Student: The target is the sulfur carrier protein ThiS: MNHALPPDPPRATVTLGGEPHPLLPGDTLAALLQRLGHAPEAVATAVNGAFVARALRDSHVLRDGDQVHCFKPIVGG

The starting nanobody, numbered sequentially along its chain, is: DVQLVESGGGLVHPGGSLRLSCAASGRTSSIFAVGWFRQAPGKDREFVAAIFVGSGGTYYADSVQGRFTISRDNDKNSVYLQMNSLKPEDTAVYYCAAELDDDDTSRSGEAVYWGRGTQVTVSS

Predicted structure:
Amino acid sequence: MNHALPPDPPRATVTLGGEPHPLLPGDTLAALLQRLGHAPEAVATAVNGAFVARALRDSHVLRDGDQVHCFKPIVGG
Amino acid sequence: DVQLVESGGGLVHPGGSLRLSCAASGRTSSIFAVGWFRQAPGKDREFVAAIFVGSGGTYYADSVQGRFTISRDNDKNSVYLQMNSLKPEDTAVYYCAAELDDDDTSRSGEAVYWGRGTQVTVSS
Repeated sequence: MNHALPPDPPRATVTLGGEPHPLLPGDTLAALLQRLGHAPEAVATAVNGAFVARALRDSHVLRDGDQVHCFKPIVGG
Repeated sequence: DVQLVESGGGLVHPGGSLRLSCAASGRTSSIFAVGWFRQAPGKDREFVAAIFVGSGGTYYADSVQGRFTISRDNDKNSVYLQMNSLKPEDTAVYYCAAELDDDDTSRSGEAVYWGRGTQVTVSS
């Protein structure tokens, strides 16, 4: 008798520059950037049409469907 | 302690051009990046373009890439958005915003400053 696994819940995602990226529960913008390997002092960010200052990233909780832009220096393009 | 004033908005036919200006005053040496954002009626505000003050690096939303150009005039503490090949979907209030350097946000409590916006209408 197979016990059917419950369907996976829809995964929360943000868009990062137009590309979907999965969120972990409670992800902050700082945590997302760290997971992506970005040097925090080298980038600027916007979420849902507003800059999020570097000092505020640790407290900015991301939600499903947020539109995130990460502006990196030209180098390494 | 940064003030931003947008100008240059107006009414233009599709295919036309406008140049928006964002004049910064106050503690402008603290600015790390300047960006343009826009909000159309009934839509969420969205990112349009940004420029790093130090490196001059620029970034554009996909919807405006190739049509809009952000630039900066160091002498006038001004940032510009040249908008070409305008489409009706570009109709919005356009806001400039400045993100301050972390070291210079020190006890004011404000890290991002906004202008009041300028209306751009693209219509036949």

Tutor: All the structures and binding effects here are computed rather than measured.

Student: Does the pair A97P and D102Y sacrifice predicted binding strength?

Tutor: Yes, a great deal, and the mutant has no reliable pose. Both positions are in the binder's CDR3. Ala97 originally rests against the target's Phe51, while Asp102 forms a salt bridge with target Arg54 and a hydrogen bond to the Ala55 backbone. Tyrosine gives up the charge and proline constrains the chain, but either could be responsible. The starting sequence remains the working design.

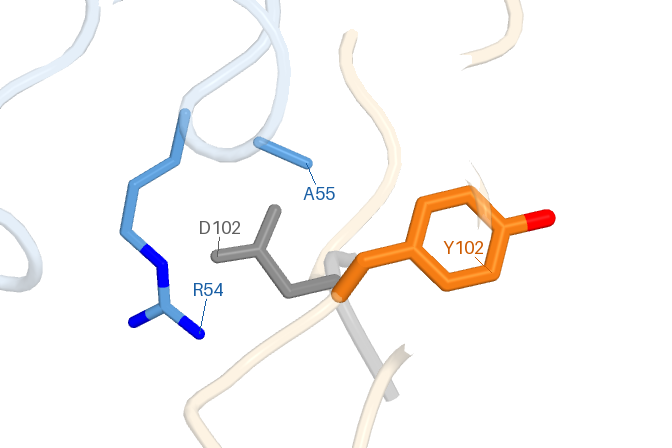
D102Y beside target Arg54 and Ala55, with the old side chain gray, the new one orange and target residues blue. Dashes in these pictures mark polar contacts in a single prediction; the description keeps to bonds found in a majority of the models.

Student: Would you class predicted binding with F52L as increased, decreased or unchanged?

Tutor: Increased. In CDR2, Phe52 touches the target's Val43, Ala44, Phe71 and Pro73. Leucine keeps the last two and adds Lys72, so a smaller hydrophobic side chain may fit this patch better. Elsewhere, binder Ala33 reaches target Phe51, and binder Asp102 loses its salt bridge. F52L enters the working design.

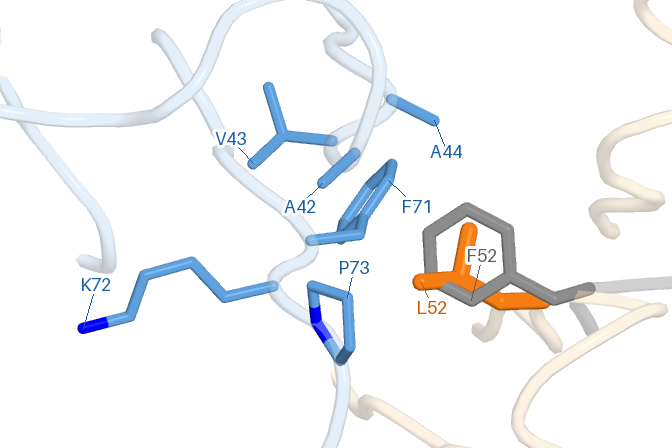
F52L near target Val43, Ala44, Phe71, Lys72 and Pro73.

Student: Do F32Y and T58I together do anything to modelled binding?

Tutor: Yes, they weaken it sharply, leaving no dependable pose. Phe32 in CDR1 sits against the target's Val43, Ala44 and Arg54, whereas Thr58 in CDR2 only grazes target Ile74. There may be no room for tyrosine's hydroxyl, though the two changes cannot be separated. Neither is kept.

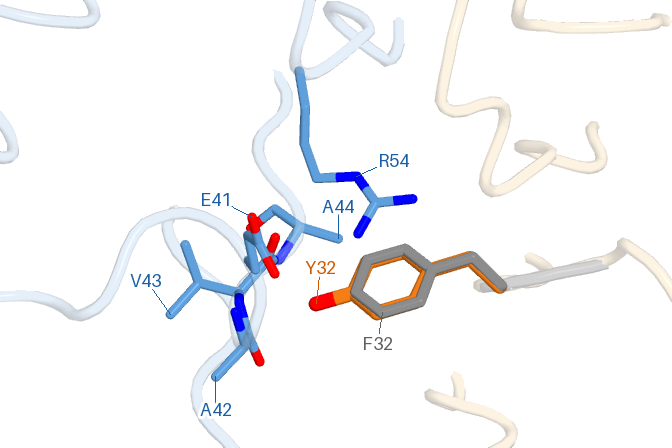
F32Y overlaid on the earlier pose, near target Val43, Ala44 and Arg54.

Student: If the working design acquires V34Y and E99S, which way is binding expected to move?

Tutor: Steeply downward, with no convincing pose, so both are dropped. Glu99 in CDR3 lies against target Phe51 and holds Arg54 through a salt bridge and a hydrogen bond to its backbone. Serine is short and uncharged, so it cannot do all that. Tyrosine could also be too bulky for position 34 in CDR1, where valine just brushes Phe51.

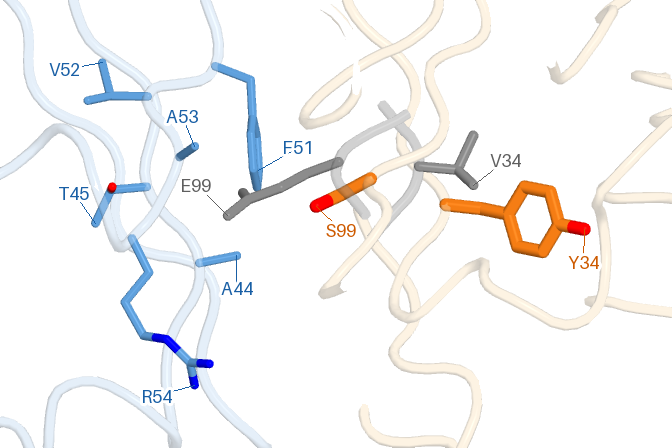
E99S and V34Y near target Phe51, Ala53 and Arg54.

Student: Do G35M, G57A and Y59L cost predicted strength?

Tutor: Yes, heavily. No pose is trustworthy, and none of them is kept. Gly35 in CDR1 and Gly57 in CDR2 lightly touch the target's Phe51 and Ile74, respectively. Tyr59, also in CDR2, contacts target Phe71 and Lys72 and hydrogen-bonds to the Lys72 backbone. Leucine cannot make that bond, and replacing the glycines could crowd the interface, but no single cause stands out.

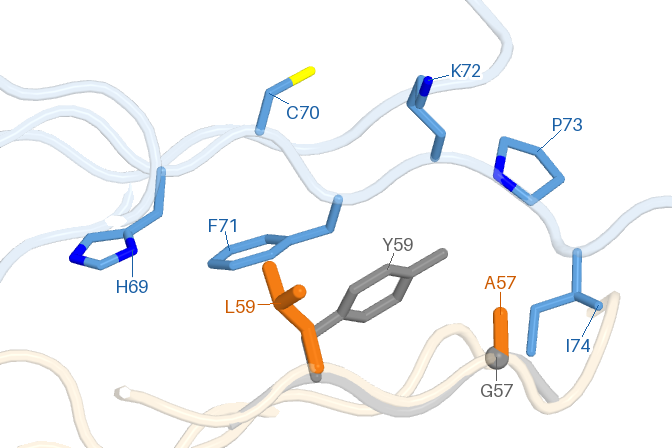
Y59L and G57A overlaid on the earlier pose, near target Phe71, Lys72 and Ile74.

Student: How would you classify the computed effect of V34E with A50G?

Tutor: Binding increases, and both join the working design. The binder's Glu34 skims target Phe51, as valine does, and now Phe71 too. In CDR2, going from Ala50 to glycine reduces contact with Phe71, while binder Leu52 gains target Ala44. Removing a methyl might let the surfaces settle together, but these small shifts do not clearly explain the gain.

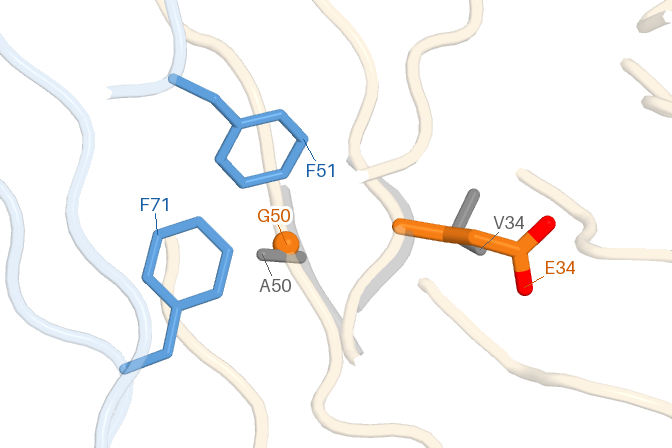
V34E and A50G with target Phe51 and Phe71.

Student: Does Y59L alone make any difference to predicted binding?

Tutor: Not really, it's neutral. The binder's Tyr59 now lies against the target's Gly17, His69, Cys70 and Phe71, and leucine retains all but Gly17. Binder Glu99 also loses its salt bridge. Hydrophobic packing seems sufficient at 59, which hints that the glycine replacements mattered in the earlier triple mutant, although its background differed. Tyr59 stays.

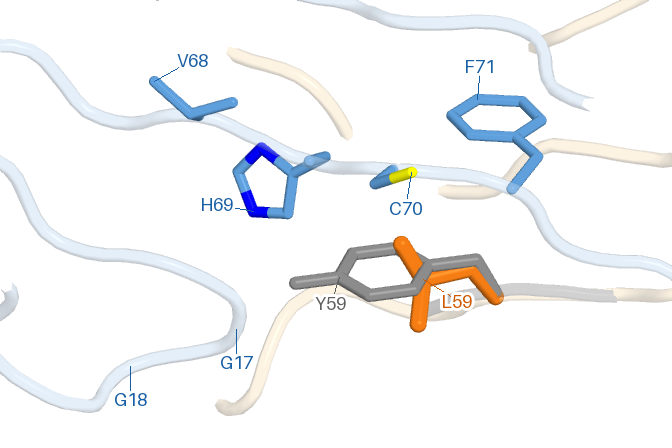
Y59L beside target Gly17, His69, Cys70 and Phe71.

Student: Suppose the working design takes D102Y by itself. Where does modelled binding go?

Tutor: Probably nowhere; it stays flat. By now the binder's Asp102 has no stable contact with the target, so little is lost by replacing it. Tyrosine reaches target Ala55, but that brings no clear benefit, and the change is not adopted.

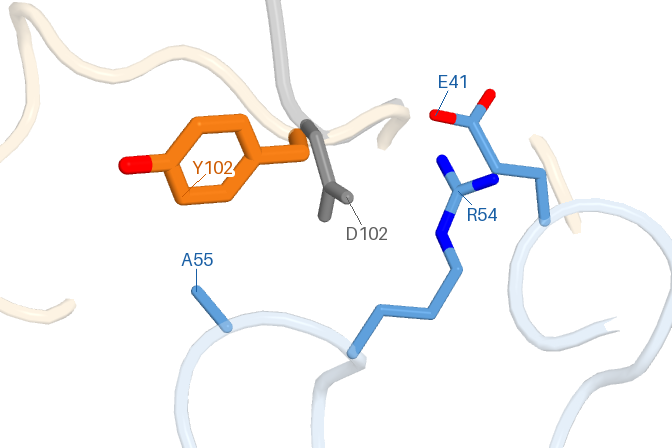
D102Y near target Glu41, Arg54 and Ala55.

Student: Is predicted strength sacrificed with L52I, A97L and E99R?

Tutor: Yes, severely, and without a credible pose all three are discarded. Arginine at 99 puts a positive charge where glutamate pairs with the target's Arg54, so repulsion is plausible. Leucine at 97 also adds bulk against target Phe51, and isoleucine at 52 moves a branch nearer the backbone, which could disturb packing around target Phe71.

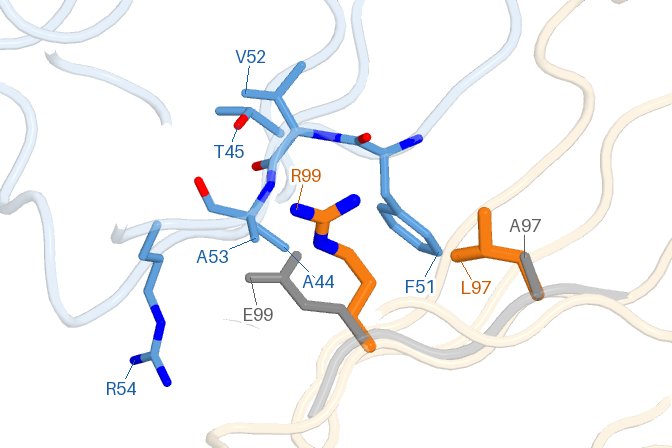
E99R and A97L overlaid on the earlier pose, near target Phe51, Ala53 and Arg54.

Student: With G35A, A97P and D102Y, is computed binding increased, decreased or unchanged?

Tutor: Increased, and all three enter the working design. Ala35 packs against the target's Phe51 and Phe71, where glycine only brushes Phe51. Pro97 maintains contact with Phe51, and Tyr102 leans on target Arg54 and Ala55. Binder Leu100 gains a backbone hydrogen bond to Arg54, and Phe47 reaches target Ala46, though the binder's Ala33 and Trp114 lose contacts.

The new methyl may fill a gap between the two rings, but no mutant isolates it. Notice that A97P and D102Y do badly together in the starting sequence, so their effect appears to depend on the surrounding residues.

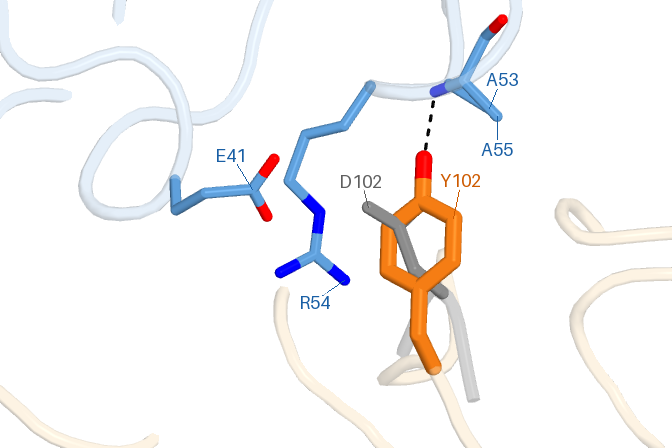
D102Y with target Glu41, Ala53, Arg54 and Ala55.

Student: Do L52V, Y59R and E99L affect predicted binding at all?

Tutor: Yes, they weaken it greatly, and no reliable pose emerges. Valine shortens the reach of position 52 toward target Phe71 and Pro73. Arginine brings charge to a packing site at 59, and leucine at 99 cannot form the salt bridge with target Arg54. Any of these could contribute, and none is retained.

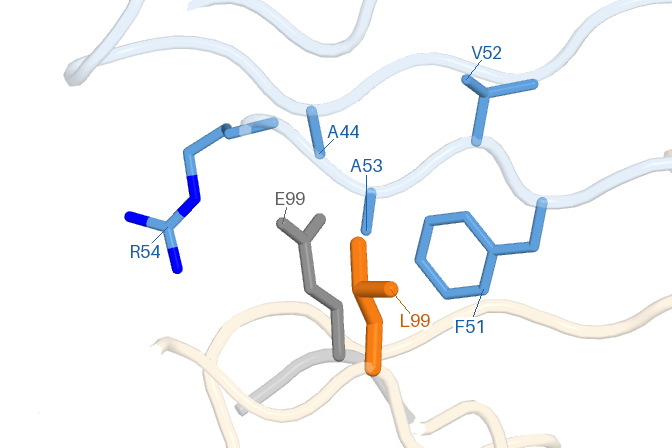
E99L overlaid on the earlier pose, near target Phe51, Ala53 and Arg54.

Student: If the working design picks up Y102E, which direction is binding expected to take?

Tutor: Most likely it stays level. Glutamate gives up tyrosine's packing against the target's Arg54 and Ala55 and sits near the like charge of target Glu41. That sounds unfavorable, so the contacts do not explain the result. Position 102 seems tolerant, and tyrosine stays.

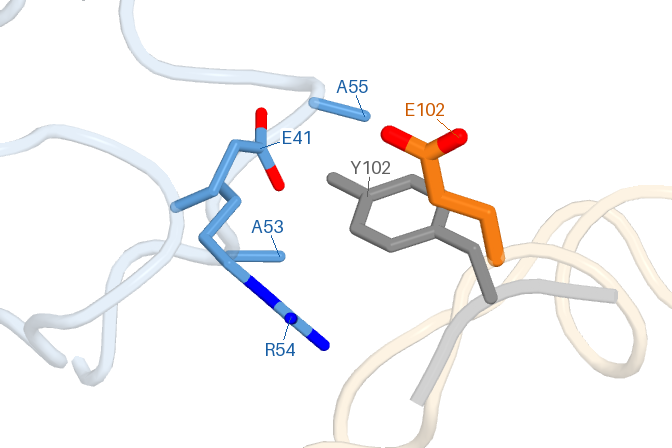
Y102E near target Glu41, Arg54 and Ala55.

Student: Does A35L give up any modelled strength?

Tutor: Yes, a large amount, and the pose becomes uncertain. The binder's Ala35 already touches both target Phe51 and Phe71, so leucine probably overfills the space. Methionine here could have caused similar crowding earlier. Alanine is retained.

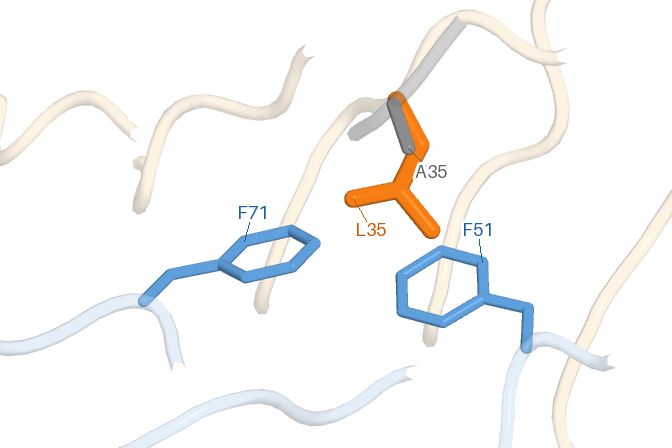
A35L overlaid on the earlier pose, beside target Phe51 and Phe71.

Student: How do you classify the predicted effect of E99W?

Tutor: Binding is greatly decreased, with no dependable pose, so Glu99 stays. It fits against the target's Phe51, Ala53 and Arg54, making both a salt bridge and a hydrogen bond to the Arg54 backbone. Tryptophan removes the charge and adds a large ring system. Either may hurt, but this time position 99 alone accounts for the loss.

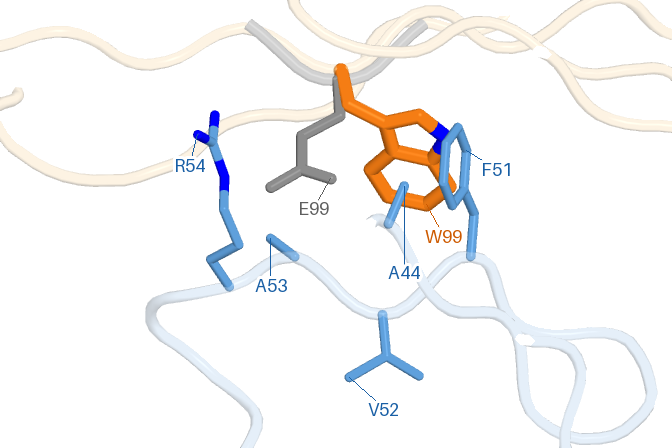
E99W overlaid on the earlier pose, near target Phe51, Ala53 and Arg54.

Student: Does restoring three starting residues, with A35G, L52F and P97A, do anything to computed binding?

Tutor: Yes, it weakens it sharply, leaving no convincing pose. The mutant loses the methyl against target Phe51 and Phe71, returns a bulkier ring near Pro73, and removes proline's constraint beside Phe51. Since the starting design accommodates all three residues, they may be a poor match for the other changes made since. The working design is unaltered.

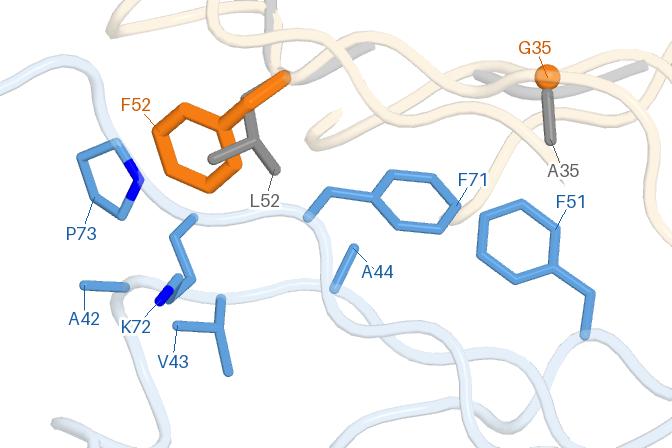
L52F and A35G overlaid on the earlier pose, near target Phe51, Phe71 and Pro73.

Student: Imagine adding I51F and L52Y. Which way would predicted binding move?

Tutor: Far downward, and neither is kept. Binder position 51 only grazes target Phe71 with either side chain. Leu52 contacts the target's Ala44, Phe71, Lys72 and Pro73, but tyrosine keeps just Pro73. Binder Tyr59 also loses Cys70 and Phe71, and Tyr102 loses Ala55. The added bulk in CDR2 may push the surfaces out of register.

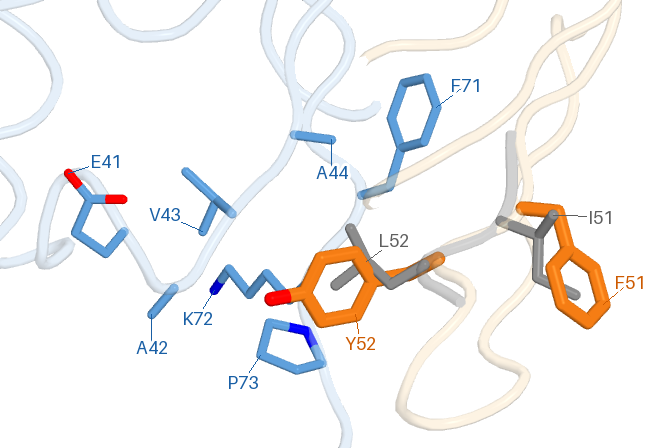
L52Y and I51F near target Ala44, Phe71, Lys72 and Pro73.

Student: Do G57S, Y59K and P97G sacrifice modelled strength?

Tutor: Yes, plainly, so they are left out. Ser57 gains hydrogen bonds to the backbone of target Lys72 and Ile74. However, Lys59 keeps Phe71 while losing His69 and Cys70, and Gly97 scarcely reaches target Phe51. The binder's Phe32, Phe47 and Leu52 each lose a contact too, though Ala33 and Trp114 regain theirs. The lost packing seems to outweigh the new bonds.

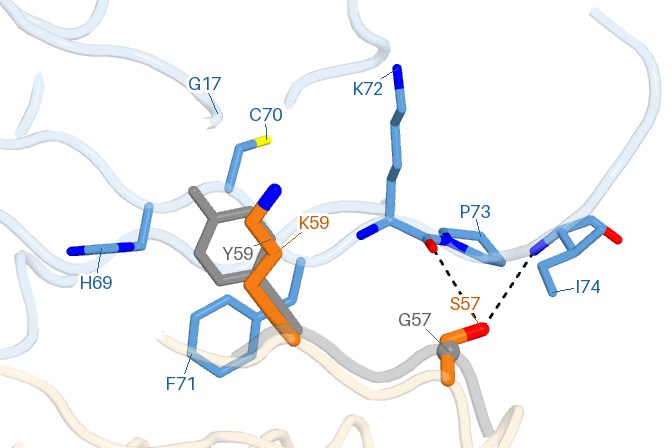
Y59K and G57S near target His69, Cys70, Phe71, Lys72 and Ile74.

Student: Is predicted binding increased, decreased or unchanged with F32D, I51N and G56N?

Tutor: Greatly decreased, with no trustworthy pose, and none is adopted. Aspartate might seem to suit the target's Arg54, but it cannot replace the ring of Phe32 against Val43 and Ala44. The binder's Ile51 and Gly56 make only glancing contact with target Phe71 and Ile74, yet asparagines there could alter the shape of CDR2, so the cause is unresolved.

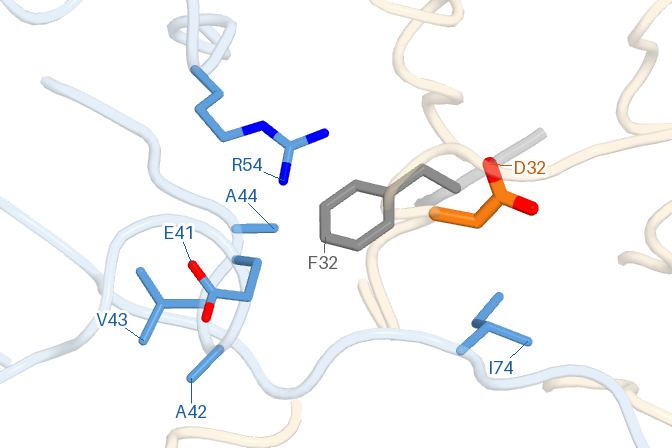
F32D near target Val43, Ala44 and Arg54.

Student: Which design comes out best overall?

Tutor: The one carrying V34E, G35A, A50G, F52L, A97P and D102Y. It is predicted to bind far better than the start, with a confidently modelled interface.

Its sequence is: DVQLVESGGGLVHPGGSLRLSCAASGRTSSIFAEAWFRQAPGKDREFVAGILVGSGGTYYADSVQGRFTISRDNDKNSVYLQMNSLKPEDTAVYYCPAELDYDDTSRSGEAVYWGRGTQVTVSS

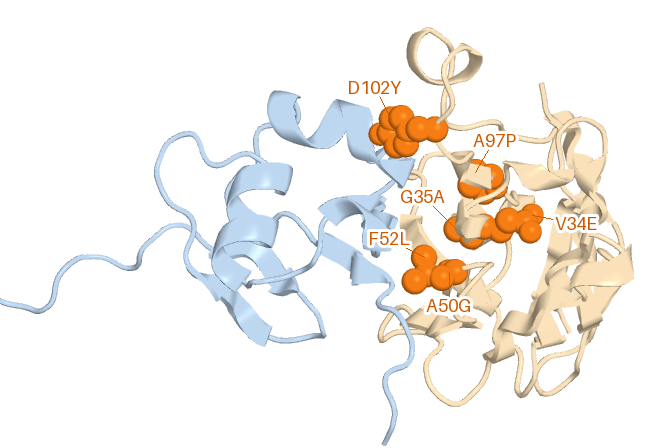
The whole final complex, with the target pale blue, the binder pale orange and side chains that differ from the start as orange spheres.

Student: So what does this target want from a binder?

Tutor: The predictions favor closely fitted hydrophobic packing around the target's Phe51 and Phe71. The binder supplies it with a small Ala35 touching both rings, Pro97 and Val112 on Phe51, Leu52 against Phe71 and Pro73, and tyrosine or leucine at 59. Framework Phe37 and Phe47 extend that surface and Arg45 hydrogen-bonds to the target's Gly49 backbone, though these three and Val112 are never varied.

Around target Arg54, they favor the binder's acidic Glu99, supported by Asp101 and the Leu100 backbone, with the ring of Phe32 also covering target Val43 and Ala44. Binder position 102 is more forgiving.

The clearest things to avoid are bulk at 35 and 99. Every mutant replacing Glu99, Phe32 or Leu52, or putting a positive charge at 59, is also predicted to bind worse, though most of that evidence comes from combined changes.